The target is a bacterial RES domain-containing protein.

Target sequence: MLVRVWRVVPAGHQAFDGEGTRPFGSRWVPKGLPAIYTSSTLSLAALEFFVHTDPDLLPAHLVAISADVPDDSIVREIALSGLPRTWRKIPAPAELQALGRSWIVAGKTMVLSVPSVVVPVERNYVLNPAHPEFHRIHTGEAQDFSFDPRMWKGKAGGANR

Starting binder sequence: QNRFSFRFERMSPAQRKRMIRIIVEMLRESEEEEEDEEEDEEEADEALERILEGLSDEELYSLYFRAMYYYYF

Structure prediction before any mutation:
Amino acid sequence: MLVRVWRVVPAGHQAFDGEGTRPFGSRWVPKGLPAIYTSSTLSLAALEFFVHTDPDLLPAHLVAISADVPDDSIVREIALSGLPRTWRKIPAPAELQALGRSWIVAGKTMVLSVPSVVVPVERNYVLNPAHPEFHRIHTGEAQDFSFDPRMWKGKAGGANR
Amino acid sequence: QNRFSFRFERMSPAQRKRMIRIIVEMLRESEEEEEDEEEDEEEADEALERILEGLSDEELYSLYFRAMYYYYF
């Protein structure tokens, strides 16, 4: 059985190799290690991209990428209730990266299920592209993606138009 | 043929400045906070900014996108 996961990225950054996190690291994975961040739904993936994007810096061309992950590979889950209260801070507490490093070093699973910082009751899936079973994950064709323009216009507070 | 390596639209000087500022801030945070003299840090930041000003729009955006992983994810 397969679980479909989603990623929204600028068209020039659609390689599914985890190299985007290697230079600086991320919340769950320290720098120097590859990791692919995906979301449980396309809407969550879009929201994750949106909240991290300055409206003035939106790239001209985005794509949505789906991947099918074997259900039996989603074994390692980090529960929201087990996290420090500061887990949503920027930068994240080092404990979170220690969890991700431990997961990668152990090498037992290729998928780490984590709560979304943006919508904590929903899941993001961190994929380890260096895992021996990674070839079982298959990506779909990249699809053009664009936000509804109303997402930037008419945001809360609606200044004089 | 159009491949997945698309060019971004030309960025304005204001957009470039904002991306550069974000990249500089991220690099400072990723190196652990040091309690050094503020003047020395300001000069280092200005030197880095001058280097970043020399990048193409595509190169600069690539760095900004990778900083987004660290700063926000």

All structures and binding effects described here are computed predictions, not measurements.

Binder Y69, in helix 4, hydrogen-bonds to target R7 and rests against target T21 and Y37, while binder Y70 contacts target F24. Would swapping in Y69F+Y70F be an upgrade for binding?

Prediction: No, more of a wash, so the starting design remains the baseline. F69 loses the hydrogen bond and only grazes its surroundings, F70 still meets F24, and binder S62 gains a hydrogen bond to target H13. Neither hydroxyl seems essential in this pose.

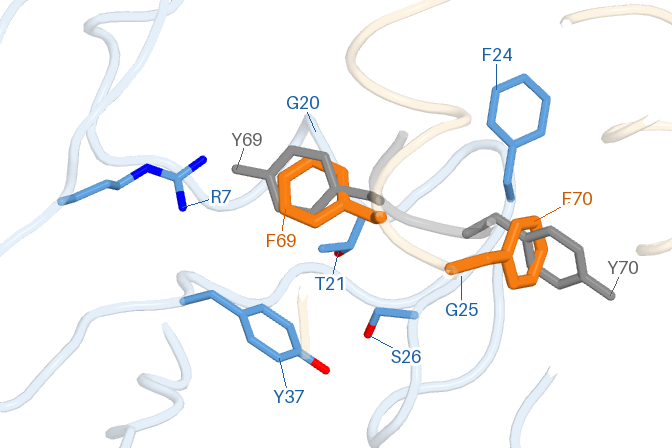
Y69F+Y70F near target R7, T21, F24 and Y37, with old side chains in gray, new ones in orange and target residues in blue. These views use one predicted model apiece and draw its polar contacts as dashes; the text counts only contacts that most of the models share.

Y64 lies against target L57. Y72 contacts target H52 and I90, and its backbone hydrogen-bonds to H52. What is your verdict on Y64F+Y72E: tighter, looser, or the same binding?

Prediction: Looser, and the variant is dropped. It cannot be placed reliably on the target, so its contacts are unknown. A charge beside nonpolar I90 may be unwelcome, but either mutation could be responsible.

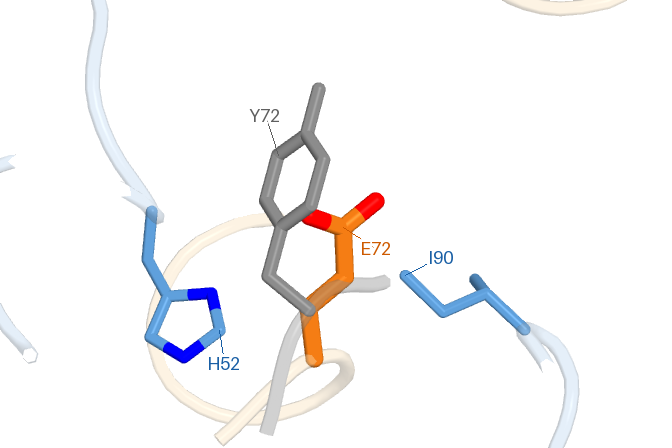
Y72E with target H52 and I90.

R18, in helix 2, forms a salt bridge with target D54 and touches L57. Y61 sits against target P10, H13 and P59, and M68 against F49 and H52. Make a call on R18L+Y61H+M68Q: keep, cut, or indifferent?

Prediction: Cut; binding worsens, again with no trustworthy pose. Leucine cannot form the salt bridge, and the other two mutations reduce nonpolar surface, but their effects cannot be separated.

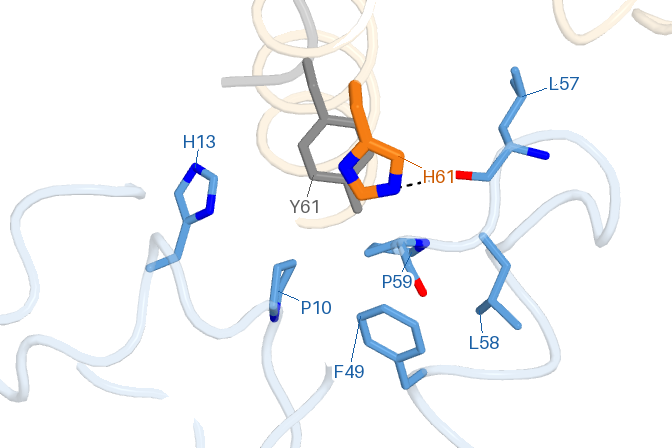
Y61H among target P10, H13, F49 and P59.

Y69 still bonds to target R7, and Y70 still leans on target F24. How would binding shift with Y69E+Y70N?

Prediction: It would probably not shift, and the baseline stands. E69 makes a salt bridge with R7, and N70 touches target F24 and G25. The charge pairing may offset the lost ring contacts.

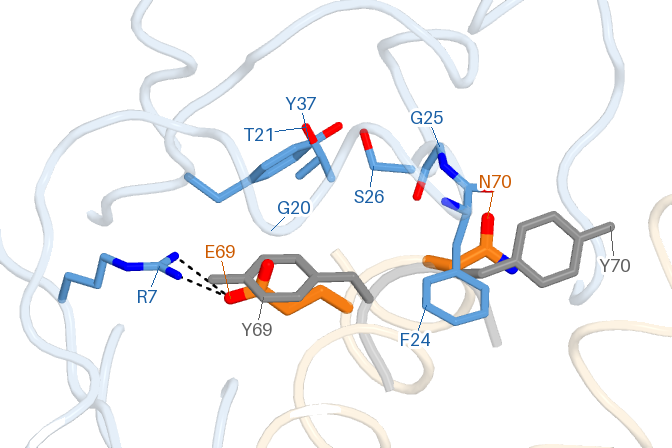
Y69E+Y70N with target R7, F24, G25 and Y37.

In helix 1, F6 only brushes target A11, while F8 rests on target P59. Would F6Y+F8W be an upgrade?

Prediction: No, about even, so neither is adopted. Y6 finds no lasting partner, W8 stays on P59, and binder Y61 loses target H13. The larger ring apparently reaches nothing new.

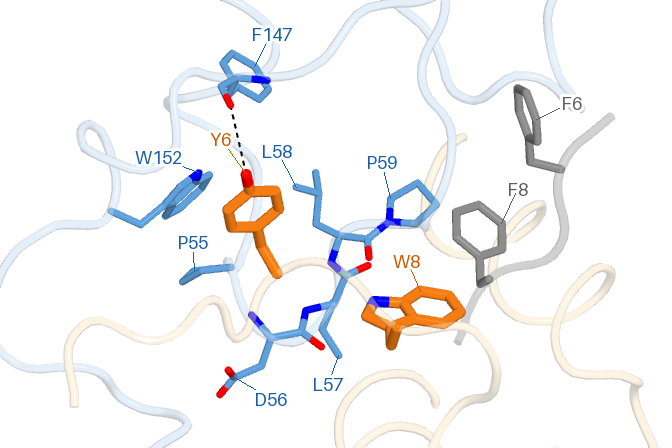
F6Y+F8W near target L57, L58 and P59, with the old binder overlaid on the new pose.

L63 grazes target F24, and Y69 contacts target R7, T21 and Y37. Is binding tighter, looser, or the same with L63M+Y69M?

Prediction: The same, leaving the baseline in place. M63 also just grazes F24, and M69 covers T21 and Y37 without bonding to R7. With aromatic, acidic and flexible nonpolar replacements all tolerated, position 69 looks permissive in this pose.

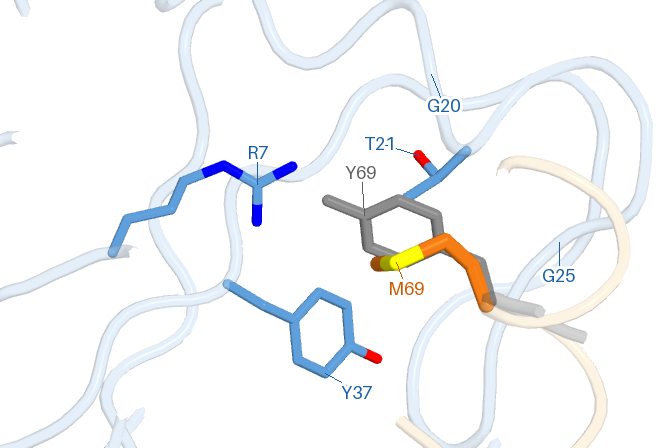
Y69M with target R7, T21 and Y37.

F4 rests against target A142, and F6 skims target A11. Keep, cut, or indifferent on F4Y+F6H?

Prediction: Indifferent; binding is flat and the baseline holds. Y4 only skims target A11 and G12, and H6 has no stable contact. This end of helix 1 probably contributes little here.

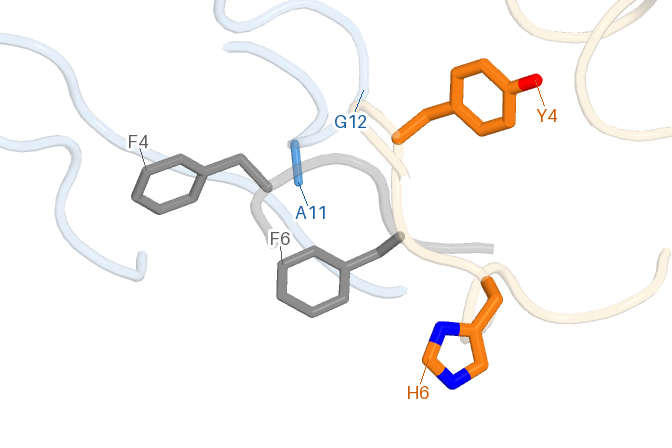
F4Y+F6H near target A11 and G12, with the old binder overlaid on the new pose.

Besides F4 on target A142, consider Y71 on target I90, and the terminal F73, which touches target Y37 and pairs backbones with target R27. How would binding shift with F4Y+Y71Q+F73M?

Prediction: It would probably strengthen, and this variant becomes the baseline. The pose shifts. Y4 meets target S146, Q71 hydrogen-bonds to the target's G25 backbone and, through its own backbone, to R27, and M73 lies against target Y37 and E48. Binder Y70 leaves target F24 and bonds to R7. A polar amide and a flexible final side chain may seat helix 4 better, though no mutation can claim sole credit.

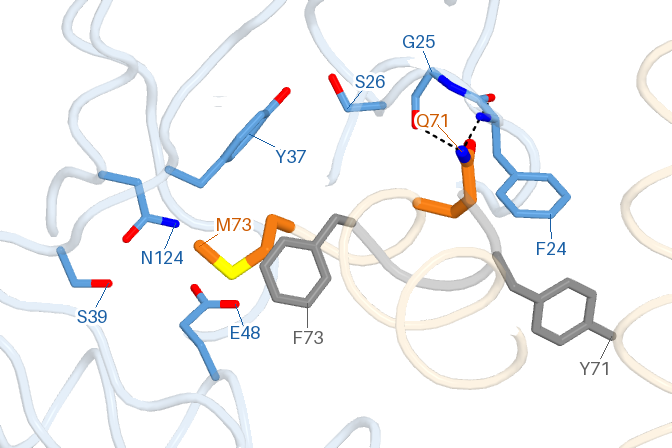
Y71Q+F73M among target F24, G25, Y37 and E48.

The binder's own R7 has only a glancing contact with target L58. R18 forms a salt bridge with target D54, and Y72 lies against target H52 and I90. Would R7D+R18K+Y72G be an upgrade?

Prediction: Yes, an upgrade, and all three carry forward. D7 grazes target A60, while K18 pairs with both target D54 and D56 and touches L57. The G72 backbone hydrogen-bonds to target R27 and H52, and binder F6 now pairs backbones with target L58. Glycine may let the main chain approach more closely, and lysine suits the two acids, but their shares are unknown.

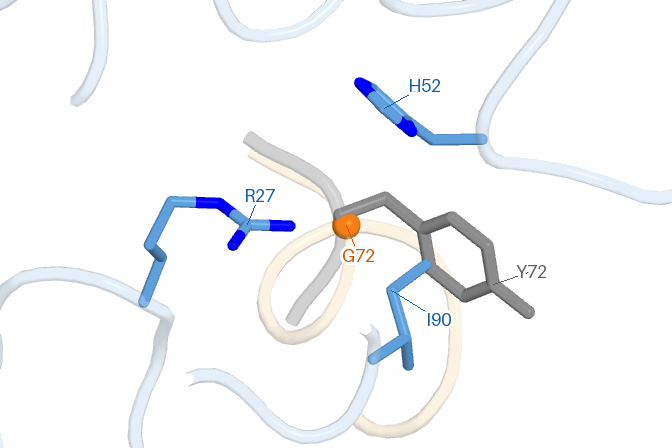
Y72G with target R27, H52 and I90.

F6 now covers target L57, L58 and P59 and pairs backbones with L58 and A60. Q71 bonds to the backbone of target F24 and G25, and M73 contacts target Y37, E48 and H52. Tighter, looser, or the same with F6Y+Q71K+M73I?

Prediction: Looser, so the variant is discarded. Y6 has only a hydrogen bond to the L57 backbone. K71 bonds to and touches F24 but loses G25, while I73 keeps the same neighbors as methionine. The losses at positions 6 and 71 are the likelier causes.

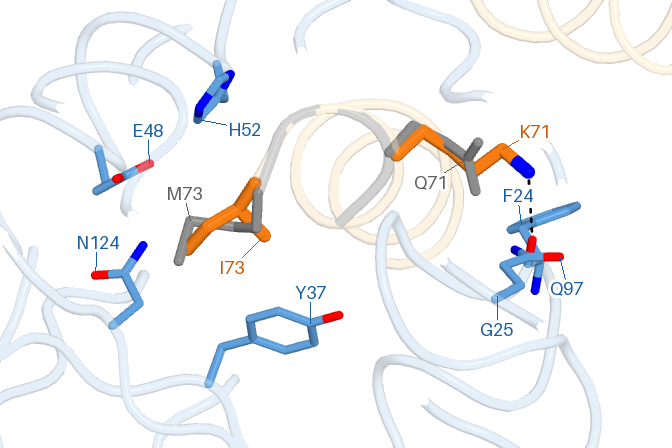
Q71K+M73I with target F24, G25, Y37, E48 and H52.

N2 has no regular partner, K18 pairs with target D54 and D56 and touches L57, and S62 brushes target H13. Keep, cut, or indifferent on N2M+K18I+S62H?

Prediction: Cut; binding worsens. Neither M2 nor I18 holds on to the target, although H62 gains contact with target G12 and H13. Losing both salt bridges probably outweighs that gain, consistent with the earlier variant containing R18L.

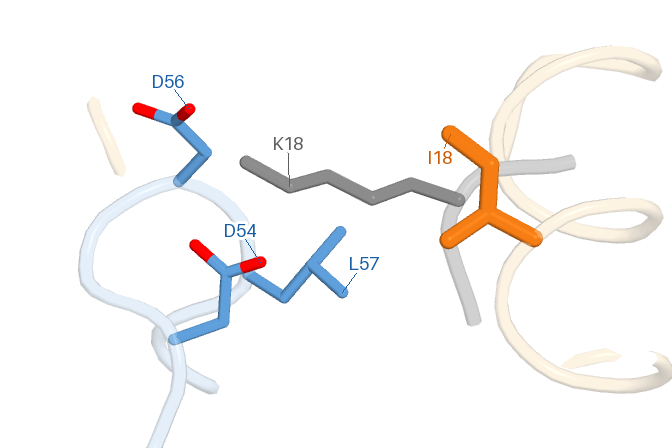
K18I with target D54, D56 and L57.

F6 runs along target L57 to A60, and Y61 rests on target P10 and P59. How would binding shift with F6H+Y61L?

Prediction: It would likely weaken, so the baseline stays. H6 disengages, L61 reaches only P59, and binder Y4, S5 and F65 each lose a contact. F6H was tolerated when position 6 hardly touched the target, so either it matters more in this pose or the lost ring at 61 is the cost.

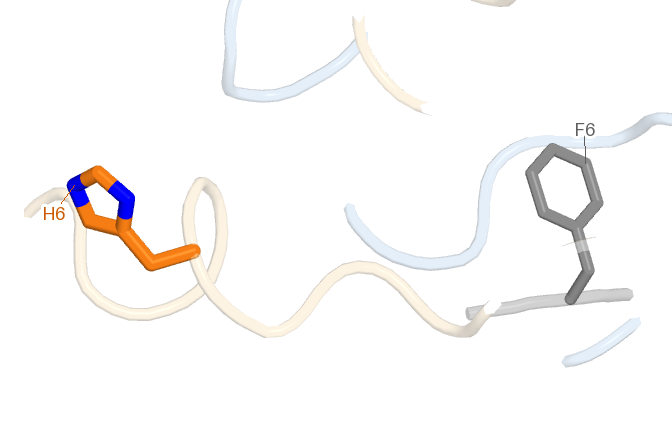
F6H, with the old binder overlaid on the new pose and no target residue near enough to draw.

Q15 hydrogen-bonds to the target's D56 backbone and touches L57, while R66 lies along target G20, P23 and F24. Would Q15K+R66S be an upgrade?

Prediction: No, a downgrade, and it is set aside. K15 keeps L57 but loses the hydrogen bond. S66 bonds to the G20 backbone and touches F24, but misses P23. Serine's bond may not repay the loss of both glutamine's bond and arginine's long contact surface.

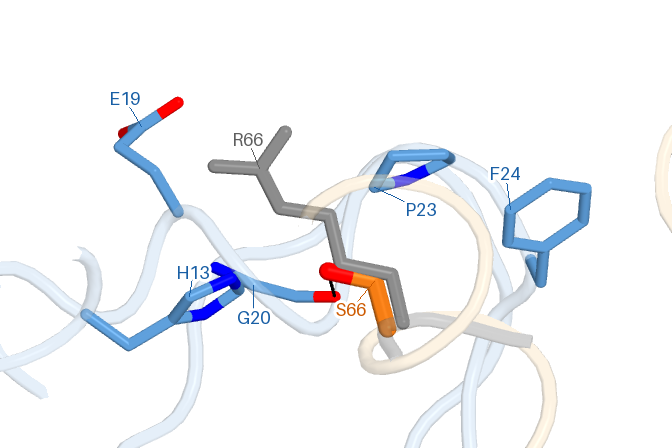
R66S with target G20, P23 and F24.

S30, in helix 2, has no settled contact, and M68 now only grazes target H52. Tighter, looser, or the same with S30L+M68Q?

Prediction: Tighter, making this the new baseline. L30 and its neighbor E29 reach target P91, and Q68 contacts target H52 and T53, though binder F6 loses its backbone pairing with target L58. Leucine against proline plausibly extends the nonpolar interface. M68Q also appeared in a weaker variant, so its own effect remains uncertain.

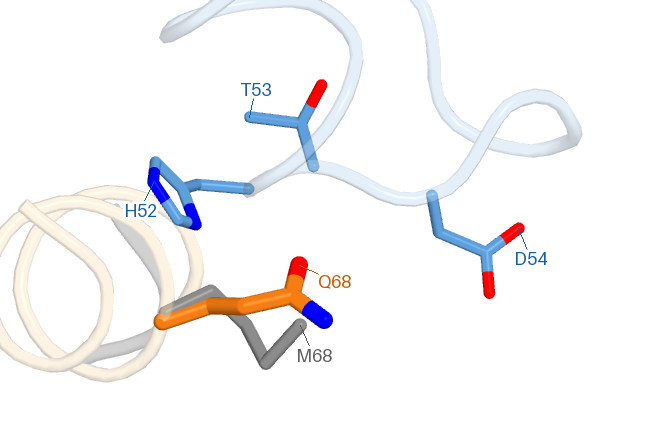
M68Q with target H52, T53 and D54.

M19 touches target L57. Y70 hydrogen-bonds to target R7, nestles among G20, T21, S26 and Y37, and pairs backbones with R27. Keep, cut, or indifferent on M19I+Y70E?

Prediction: Cut; binding worsens. I19 retains L57, and E70 forms a salt bridge with R7 but otherwise touches only G20. Charge probably cannot replace the ring's broad fit. Position 70 tolerated substitution earlier, but that was before it moved into this site.

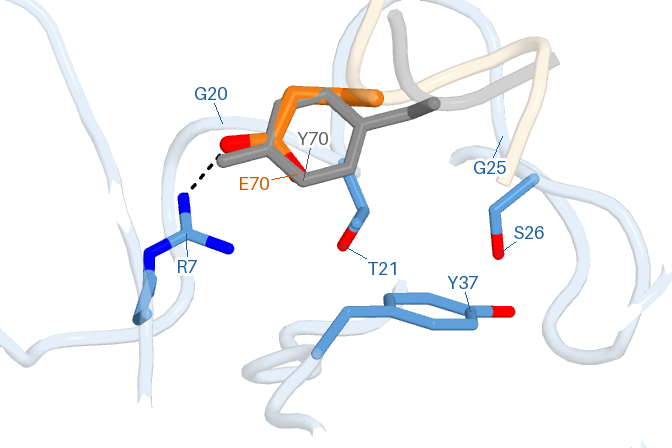
Y70E among target R7, G20, T21, S26 and Y37.

D7 skims target A60, F8 rests on target P59, and D36 has no consistent contact. How would binding shift with D7Y+F8M+D36E?

Prediction: It would probably not shift, so none is retained. Y7 reaches target P10, G12 and H13 and pairs backbones with A60, M8 keeps P59, and E36 stays free. Binder K18 and R66 lose some packing, which may cancel the gains.

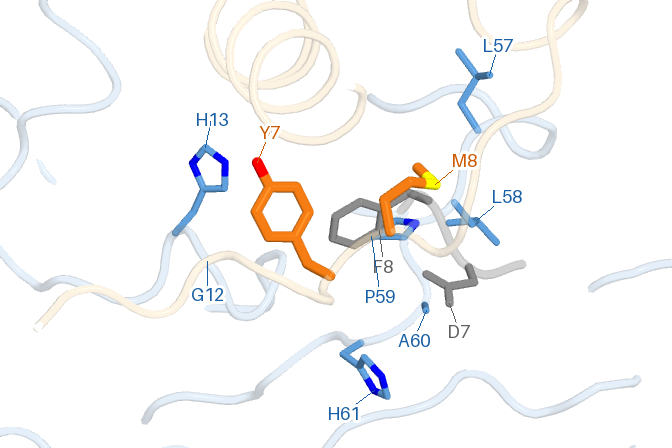
D7Y+F8M near target G12, H13, P59 and A60, with the old binder overlaid on the new pose.

E29 lies against target P91, and L63 against target F24. Would E29A+L63V be an upgrade?

Prediction: Yes, an upgrade, and both are kept. A29 and V63 retain the same partners, binder F65 gains target V9, and binder Q68 loses target H52 and T53. These contacts do not clearly explain the gain, though removing a charge beside nonpolar P91 may help.

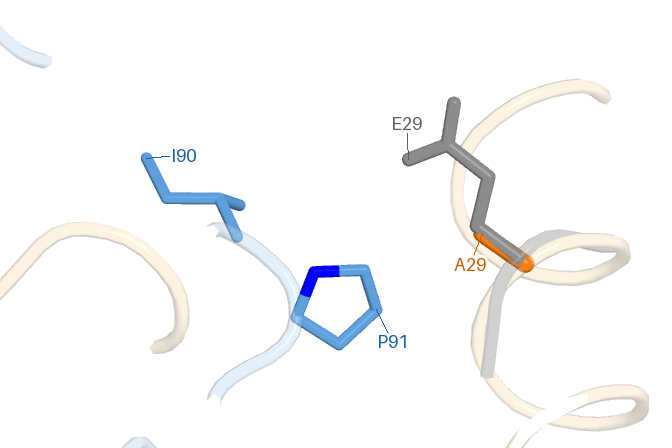
E29A with target I90 and P91.

This variant is the best overall, predicted to bind far better than the start and with a confidently modelled interface. It carries F4Y+R7D+R18K+E29A+S30L+L63V+M68Q+Y71Q+Y72G+F73M.

Final binder sequence: QNRYSFDFERMSPAQRKKMIRIIVEMLRALEEEEEDEEEDEEEADEALERILEGLSDEELYSVYFRAQYYQGM

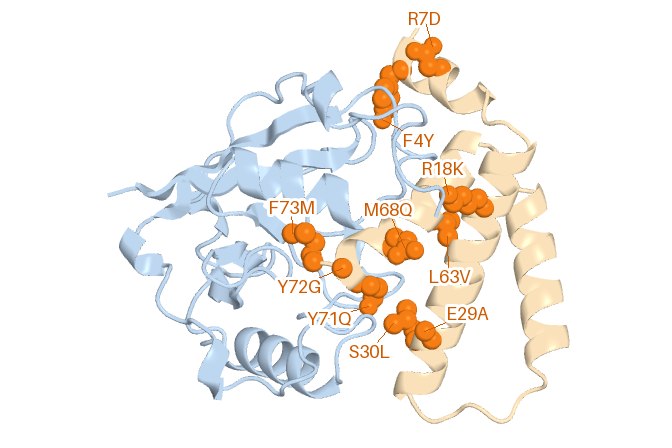
The final complex, with the target in pale blue, the binder in pale orange and side chains that differ from the start as orange spheres.

The predictions favor an interface carried by binder helices 2 and 4, although mutations were only tested in groups. On helix 2, they favor glutamine at 15 for the target's D56 backbone, a positive charge at 18 for target D54 and D56, and nonpolar residues at 29 and 30 against target P91. On helix 4, rings at 61 and 65 cover the area around target P10, V63 and the long R66 meet target F24, and Y70 fits between target R7 and Y37. At the tip, the favored set is Q71 and G72 for hydrogen bonds around target G25, R27 and H52, followed by a flexible methionine against target Y37 and E48.

The predictions argue against variants with a nonpolar residue at 18, smaller side chains at 61 or 66, lysine at 15 or 71, or glutamate at 72. Once the binder adopts its later pose, they also discourage replacing F6 with a more polar ring or trading the Y70 ring for an acid.